# Editing a nanobody against 2-phospho-L-lactate guanylyltransferase

The target was 2-phospho-L-lactate guanylyltransferase from Actinomycetes, possibly just one domain of it. Its modelled binding site lay across several β-strands and their adjoining loops.

Target sequence: MQGTVYTFETDSREGVVLLDDGSPVPFDAAAFDAGGMRFLRPGQRVRMTLDPAGGRVVLVTLHTLPDPLR

Starting nanobody sequence: QVQLQESGGGLVQAGGSLRLSCTTSGFTSNNYLVSWFRQAPGEEREFVGAILWNYDNPYYADSVKGRFTISRDNAKNTFYLQMNSLKTEDTAVYYCAARILRKGYPPDYAYWGQGTQVTVSS

The predicted pose of the binder on its target:
Amino acid sequence: MQGTVYTFETDSREGVVLLDDGSPVPFDAAAFDAGGMRFLRPGQRVRMTLDPAGGRVVLVTLHTLPDPLR
Amino acid sequence: QVQLQESGGGLVQAGGSLRLSCTTSGFTSNNYLVSWFRQAPGEEREFVGAILWNYDNPYYADSVKGRFTISRDNAKNTFYLQMNSLKTEDTAVYYCAARILRKGYPPDYAYWGQGTQVTVSS
Repeated sequence: MQGTVYTFETDSREGVVLLDDGSPVPFDAAAFDAGGMRFLRPGQRVRMTLDPAGGRVVLVTLHTLPDPLR
Repeated sequence: QVQLQESGGGLVQAGGSLRLSCTTSGFTSNNYLVSWFRQAPGEEREFVGAILWNYDNPYYADSVKGRFTISRDNAKNTFYLQMNSLKTEDTAVYYCAARILRKGYPPDYAYWGQGTQVTVSS
């Protein structure tokens, strides 16, 4: 799924992505760290991967980058 | 239970201004996002903008950026949509919606208001 970074806190490495329909998707540090980024800024386009078993966000990265663990 | 109620809609001339209100009740925490949407007859619902309960910077759709302002009054559990420089294409039913945030998950459900009509005449 794709969205736009709405918030990102550098100390906690947590934030909120808004999908194109305005739905908020909060993510935690583990999902951010898996994406290989140093930080995110409001307005950046990102893609997210959900864990198929539980629907948890497990990856957040720039939408043009491949998954780090393909 | 969680309820949202819009108010402030009406008839306004193009170039005019109007402020909508969304009053919320029944939330057990402040970890939610309020969004504004609009829907004109025969069209799909369009996202207008959003703000978190505890964050000062709203997010806006490109179609309204610079003309609309979102704000909140936490003491009144009320969120506002200030619409300036209105155009006839802004005519729609305006809705507020709320989504409870769960860290690490997309939201399961949105709570919707009943809507308020805004009509912009030329």

All structures and outcomes were computed, not measured, with each edit's effect inferred from a prediction of the complex. Residues are numbered sequentially along each chain, without an antibody numbering scheme.

In the starting model, the binder's L33, in CDR1, lay against target Y6 and P24. Its CDR2 residues L52, Y55, N57 and Y59 gathered around target Y6, while framework residues F37 and F47 met target D21. CDR3 followed the target strand from S23 to P26, reaching the acidic E14 and D28 and the loop from G55 to V57. This design was the first lead, and each trial was built on and compared with the current lead.

## Trial 1: V34I+Y105R

The V34I+Y105R variant was predicted to bind less strongly than the starting design, which remained the lead. Binder position 34, in CDR1, made no lasting contact with either side chain. In CDR3, Y105 had rested against target G55 and R56, whereas arginine put a positive charge near R56. Binder K103 also lost contact with target D28. Repulsion may have contributed in this setting, but neither edit was tested alone.

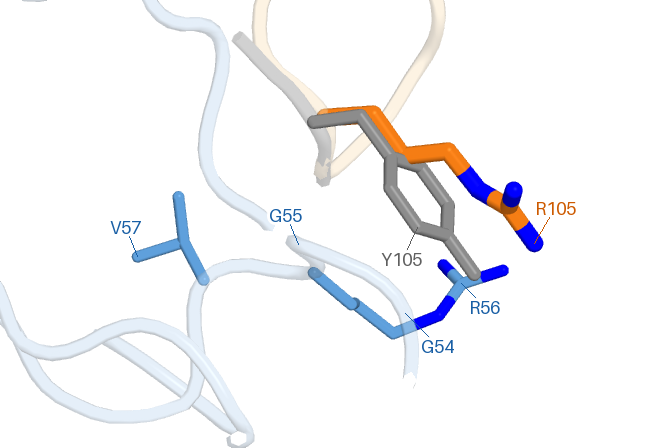
Y105R beside target G54, G55, R56 and V57, with the old side chain gray, the new one orange and target residues blue. Only one of the repeated predictions is pictured each time, with dashes for its possible hydrogen bonds; only those that persist from model to model count as bonds in the text.

## Trial 2: L33Y

The binder bearing L33Y was predicted to underperform the current lead by a wide margin. Leucine had fitted against target Y6 and P24, but with tyrosine the binder could not be placed reliably. Because this edit came alone, it suggested that the space there was poorly suited to a larger, rigid ring.

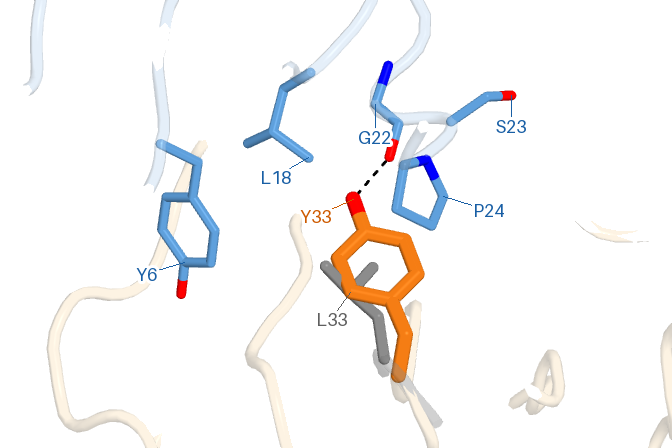
L33Y among target Y6, L18, G22, S23 and P24.

## Trial 3: L33W+I51Y+P58M

Modelling suggested that, upon L33W+I51Y+P58M, the binder lost much of its affinity. No dependable complex emerged. The CDR2 residues I51 and P58 had only grazed target Y6. Tryptophan at binder position 33 may have crowded target Y6 and P24, although the CDR2 edits could also have distorted their loop.

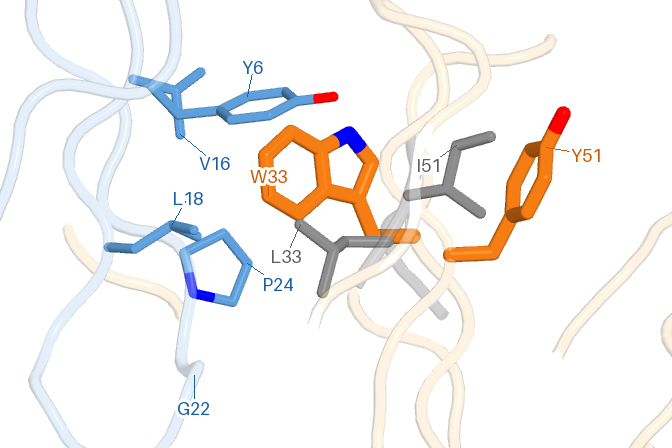
L33W and I51Y with target Y6, V16, L18 and P24.

## Trial 4: N57G+Y105R+D108E

When introduced into this binder, N57G+Y105R+D108E severely impaired predicted binding and left its placement uncertain. Binder N57 had formed a backbone hydrogen bond with target Y6, and D108, in CDR3, had no persistent partner. Glycine may have loosened CDR2 while arginine again replaced the ring beside target R56, but the effects could not be separated.

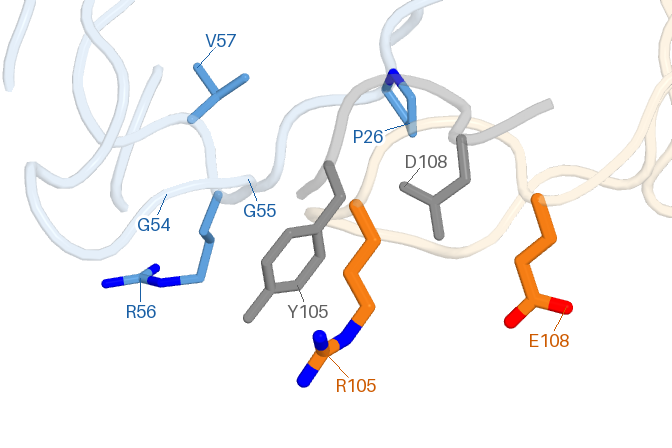
Y105R and D108E with target P26 and G54 to V57.

## Trial 5: G104F

Were G104F adopted, the target would be expected to be held more weakly. Binder G104, in CDR3, had formed main-chain hydrogen bonds with target P26 and V57. Phenylalanine exchanged these for contacts with target E14, P26, F27, D28 and R56. Meanwhile, binder K103 lost its salt bridge to target E14, and binder P106 left target V25. The added surface apparently could not replace the close backbone approach that glycine allowed.

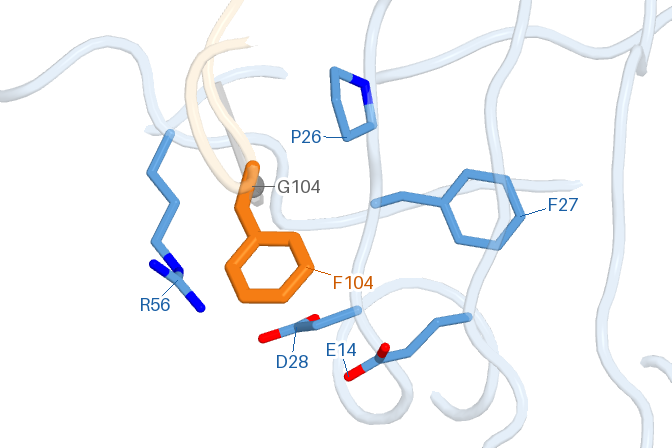
G104F among target E14, P26, F27, D28 and R56.

## Trial 6: K103A+G104E

In simulations of the complex, the K103A+G104E variant was predicted to bind far less favorably than the current lead, with no well-defined orientation. Alanine removed the lysine that had paired with target E14. Glutamate replaced the hydrogen-bonded glycine and added negative charge near target E14 and D28, so both crowding and repulsion were plausible.

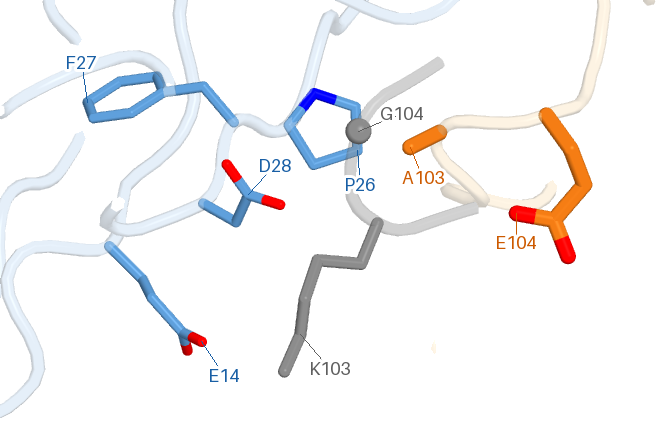
K103A+G104E, overlaid on the lead's pose, with target E14, P26, F27 and D28.

## Trial 7: Y55N+Y105E+P107A

The Y55N+Y105E+P107A variant was expected to bind much less strongly, and its contacts could not be assigned. In the lead, binder Y55 had touched target Y6 and T7, binder Y105 the target's G55 and R56, and binder P107 the target's P24. Removing these rings together may have cost both contact surface and CDR3 rigidity.

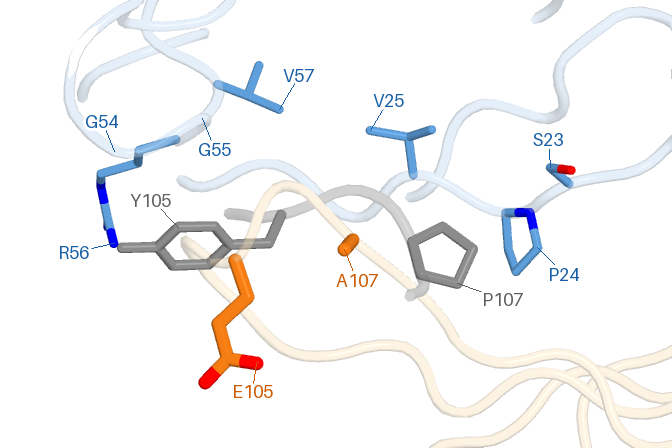
Y105E and P107A, overlaid on the lead's pose, with target S23 to V25 and G54 to V57.

## Trial 8: G104M+Y105W

The binder bearing G104M+Y105W fell far short of the current lead in the prediction, which gave no trustworthy arrangement. Both edits added bulk where CDR3 had approached target P26 and the loop from G55 to V57. Losing glycine was a likely contributor, given trial 5, but tryptophan's share was unknown.

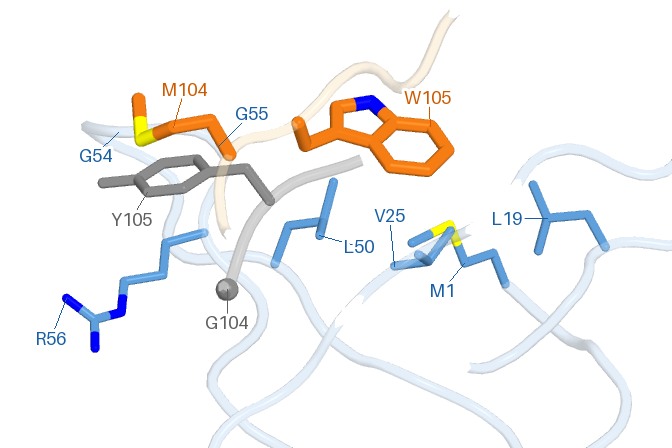
G104M+Y105W with target V25, L50, G55 and R56.

## Trial 9: R99Y

Modelling suggested that, upon R99Y, the binder gained affinity, and this variant became the current lead. Arginine at this CDR3 position had lain against target S23 and P24, and tyrosine kept the same partners, so the contacts alone did not explain the gain. Aromatic rings often sit well against proline, and tyrosine may have offered target P24 a better-fitting, uncharged face.

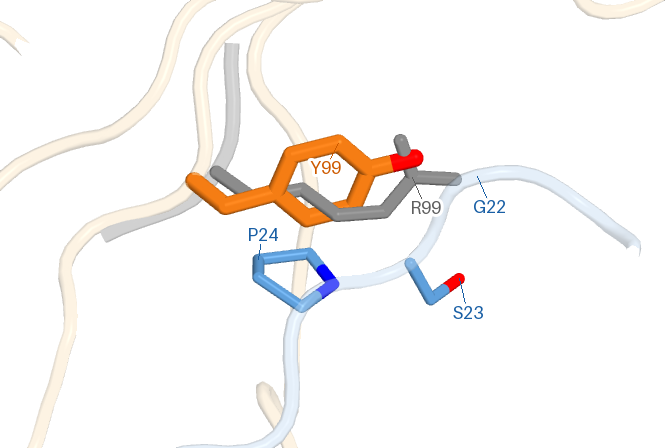
R99Y beside target G22, S23 and P24.

## Trial 10: L33K+Y55R+Y99L

Introducing L33K+Y55R+Y99L greatly impaired computed binding, and no reliable docking remained. Positive charges replaced binder L33 and Y55, both neighbors of target Y6, while leucine removed the new ring beside target P24. Burying lysine in a largely nonpolar spot is generally costly, but any of these edits could have contributed.

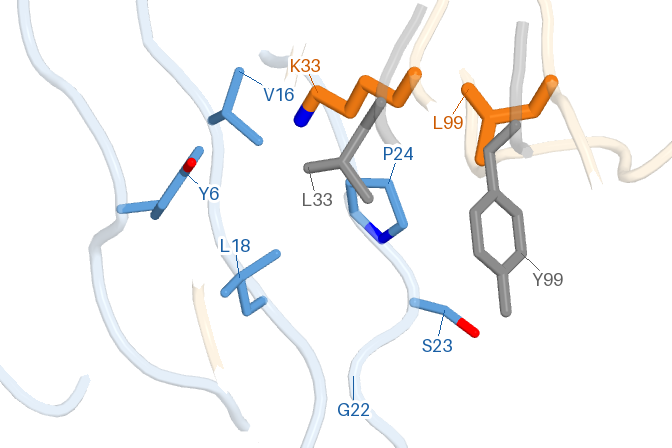
L33K and Y99L with target Y6, V16, L18 and P24.

## Trial 11: L52Y+Y59M+Y105E

With L52Y+Y59M+Y105E adopted, the target would be held far more weakly, according to a prediction that left the binder's position unresolved. Binder L52 had touched target Y6 and made a backbone hydrogen bond to it, while binder Y59 had covered target T4, Y6 and L18. Reshaping both may have spoiled that fit. Any attraction between the new glutamate and target R56 was evidently not enough to compensate.

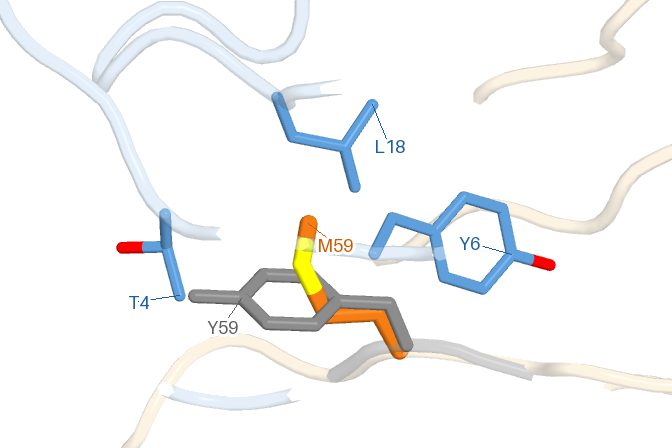
Y59M, overlaid on the lead's pose, with target T4, Y6 and L18.

## Trial 12: R102E+K103R+Y105R

In simulations, the R102E+K103R+Y105R variant was predicted to bind more favorably than the current lead, and these CDR3 edits were carried forward with R99Y. Binder R103 kept the salt bridge to target E14 and added a backbone hydrogen bond to target R56. Binder R105 leaned against R56 and took over from G104 the main-chain bond to target P26. Contacts of binder Y55 with target Y6 and binder P106 with target V25 disappeared.

Binder position 102 only brushed target P26 before and after, but glutamate lowered the loop's positive charge. That might explain why Y105R was accommodated here, although no edit could be credited individually.

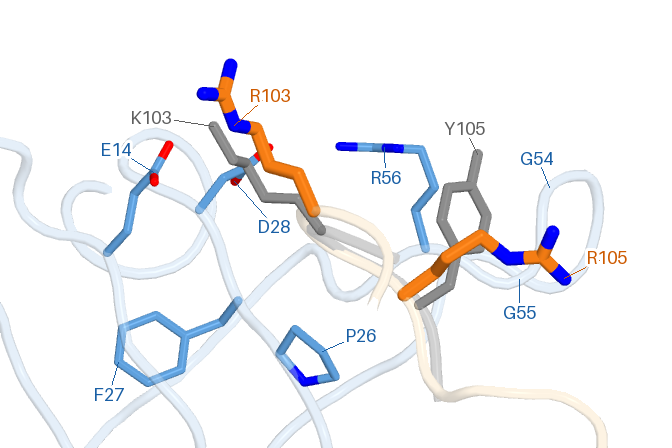
K103R and Y105R with target E14, P26, D28 and R56.

## Trial 13: S35T+Y99W+R105M

The S35T+Y99W+R105M variant was predicted to bind less strongly and was set aside. Binder position 35, in CDR1, remained at the fringe of target G22, and tryptophan kept tyrosine's contacts with target S23 and P24. Methionine lay against target G55 and R56 but lacked arginine's main-chain bond to target P26. That loss or tryptophan's bulk may have outweighed a new contact between binder P106 and target V57.

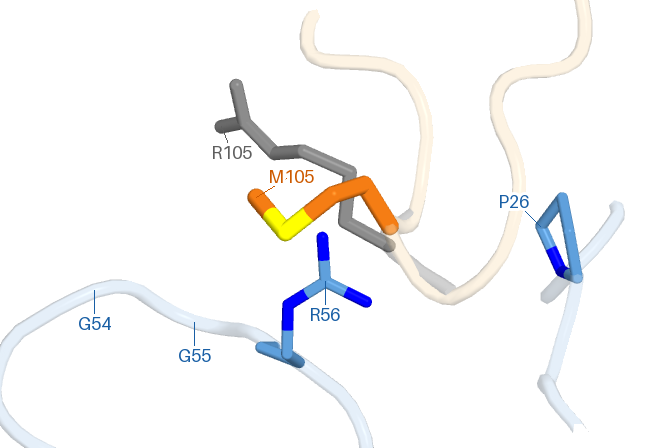
R105M with target P26, G54, G55 and R56.

## Trial 14: E102I+G104T

The binder bearing E102I+G104T was predicted to fare much worse than the current lead. Isoleucine found no stable partner. Threonine preserved the main-chain bond to target V57 and reached target F27 and D28, but binder R103 lost its salt bridge to target E14, and binder L101 left target P26. As in trial 5, a side chain at position 104 seemed to displace its neighbors, though E102I may have contributed.

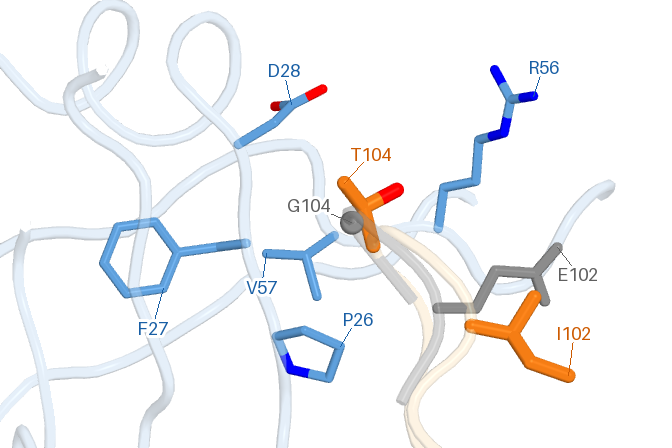
E102I+G104T with target P26, F27, D28, R56 and V57.

## Trial 15: L52Y+Y99L+E102W

Modelling suggested a large loss of affinity upon L52Y+Y99L+E102W, with no convincing bound arrangement. The edits enlarged a side chain against target Y6, removed the ring against target P24, and replaced a peripheral charge with bulk. L52Y and Y99L had each appeared in an earlier unfavorable combination, but neither was isolated.

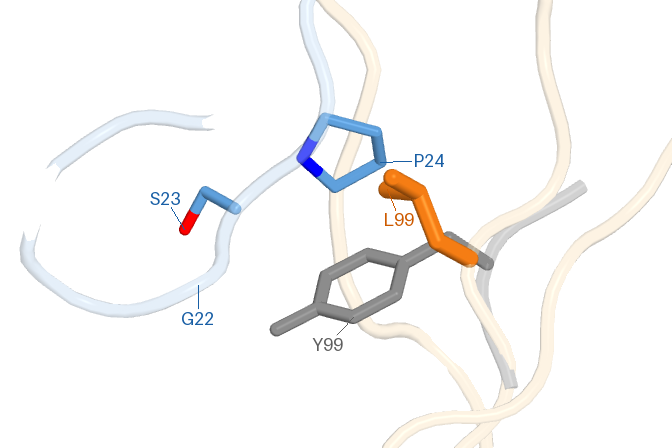
Y99L, overlaid on the lead's pose, with target G22, S23 and P24.

## Trial 16: Y99M

Introduced alone, Y99M sharply impaired predicted binding. Methionine still touched target P24 but no longer S23. Further along CDR3, L101 lost target P26 and R103 lost its hydrogen bond to target R56. New interactions of binder L52 with target T7 and binder Y109 with target G22 did not compensate. The tyrosine ring may therefore have helped to seat the whole loop.

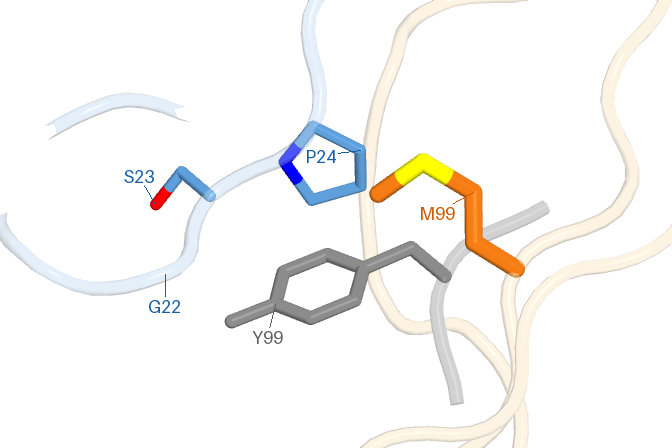
Y99M beside target G22, S23 and P24.

## Trial 17: L33I+R103Y

Were L33I+R103Y adopted, the target would be expected to be held more tightly, and both edits entered the current lead. Isoleucine kept leucine's contacts with target Y6 and P24. Tyrosine gave up the salt bridge to target E14 and the bond to R56, spreading instead across target E14, G15, P26, F27 and D28.

Binder G104 regained its main-chain bond to target P26, and binder P106 and P107 reached target V57 and P26, respectively. Binder Y99 lost target S23, and binder R105 kept only glancing contacts. Broad aromatic contact may have outweighed an exposed charge pair, although isoleucine could have shared the credit.

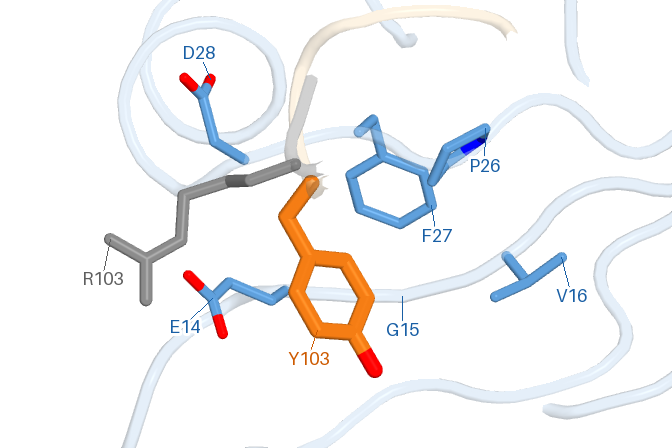
R103Y with target E14, G15, V16, P26, F27 and D28.

## Trial 18: A50E+G104Y+R105S

In simulations, the A50E+G104Y+R105S variant was predicted to bind far less favorably than the current lead and could not be positioned with confidence. Binder A50, in CDR2, had lightly touched target Y6 and L18, an unpromising environment for a charge. Tyrosine replaced the glycine bonded to target P26 and V57, while serine replaced a marginally engaged arginine. The first two edits seemed the likelier causes, without proof for either.

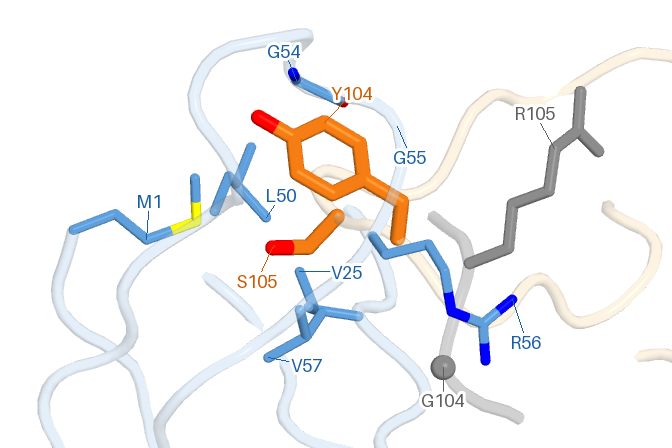
G104Y and R105S, overlaid on the lead's pose, with target V25, L50 and G54 to V57.

## What the predictions favored

The best design came from trial 17. It carried L33I+R99Y+R102E+K103Y+Y105R relative to the start and was predicted to bind far better, with a confidently modelled interface.

Final nanobody sequence: QVQLQESGGGLVQAGGSLRLSCTTSGFTSNNYIVSWFRQAPGEEREFVGAILWNYDNPYYADSVKGRFTISRDNAKNTFYLQMNSLKTEDTAVYYCAAYILEYGRPPDYAYWGQGTQVTVSS

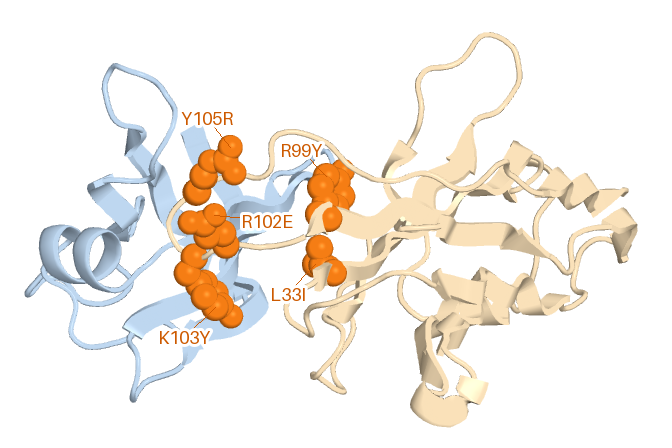
The final complex, with the target pale blue, the binder pale orange and side chains that differ from the start as orange spheres.

The predictions favored a binder whose CDR3 lay closely along target P24 to D28. Single edits gave the clearest evidence, supporting tyrosine at binder position 99, against target P24, and glycine at 104, where the backbone bonded to target P26 and V57. Binder L101, P106 and P107 supplied nonpolar contact around them. Tyrosine at 103 suited the patch around target E14 and F27, where a salt bridge appeared dispensable. Binder E102 and R105 were supported only in combination and ended outside the main interface.

Around target Y6, the favored design had a medium-sized aliphatic residue at binder position 33, either leucine or isoleucine. It retained L52, Y55, N57 and Y59 in CDR2, which were only ever edited in groups, and the untested framework F47 against target D21 and G22.

The predictions argued against a large ring at binder position 33, a flexible replacement for Y99, and every side chain tried at 104. Less directly, they disfavored new charges near target Y6 and L18, and edits that gained local contacts while disturbing the fit of the rest of CDR3.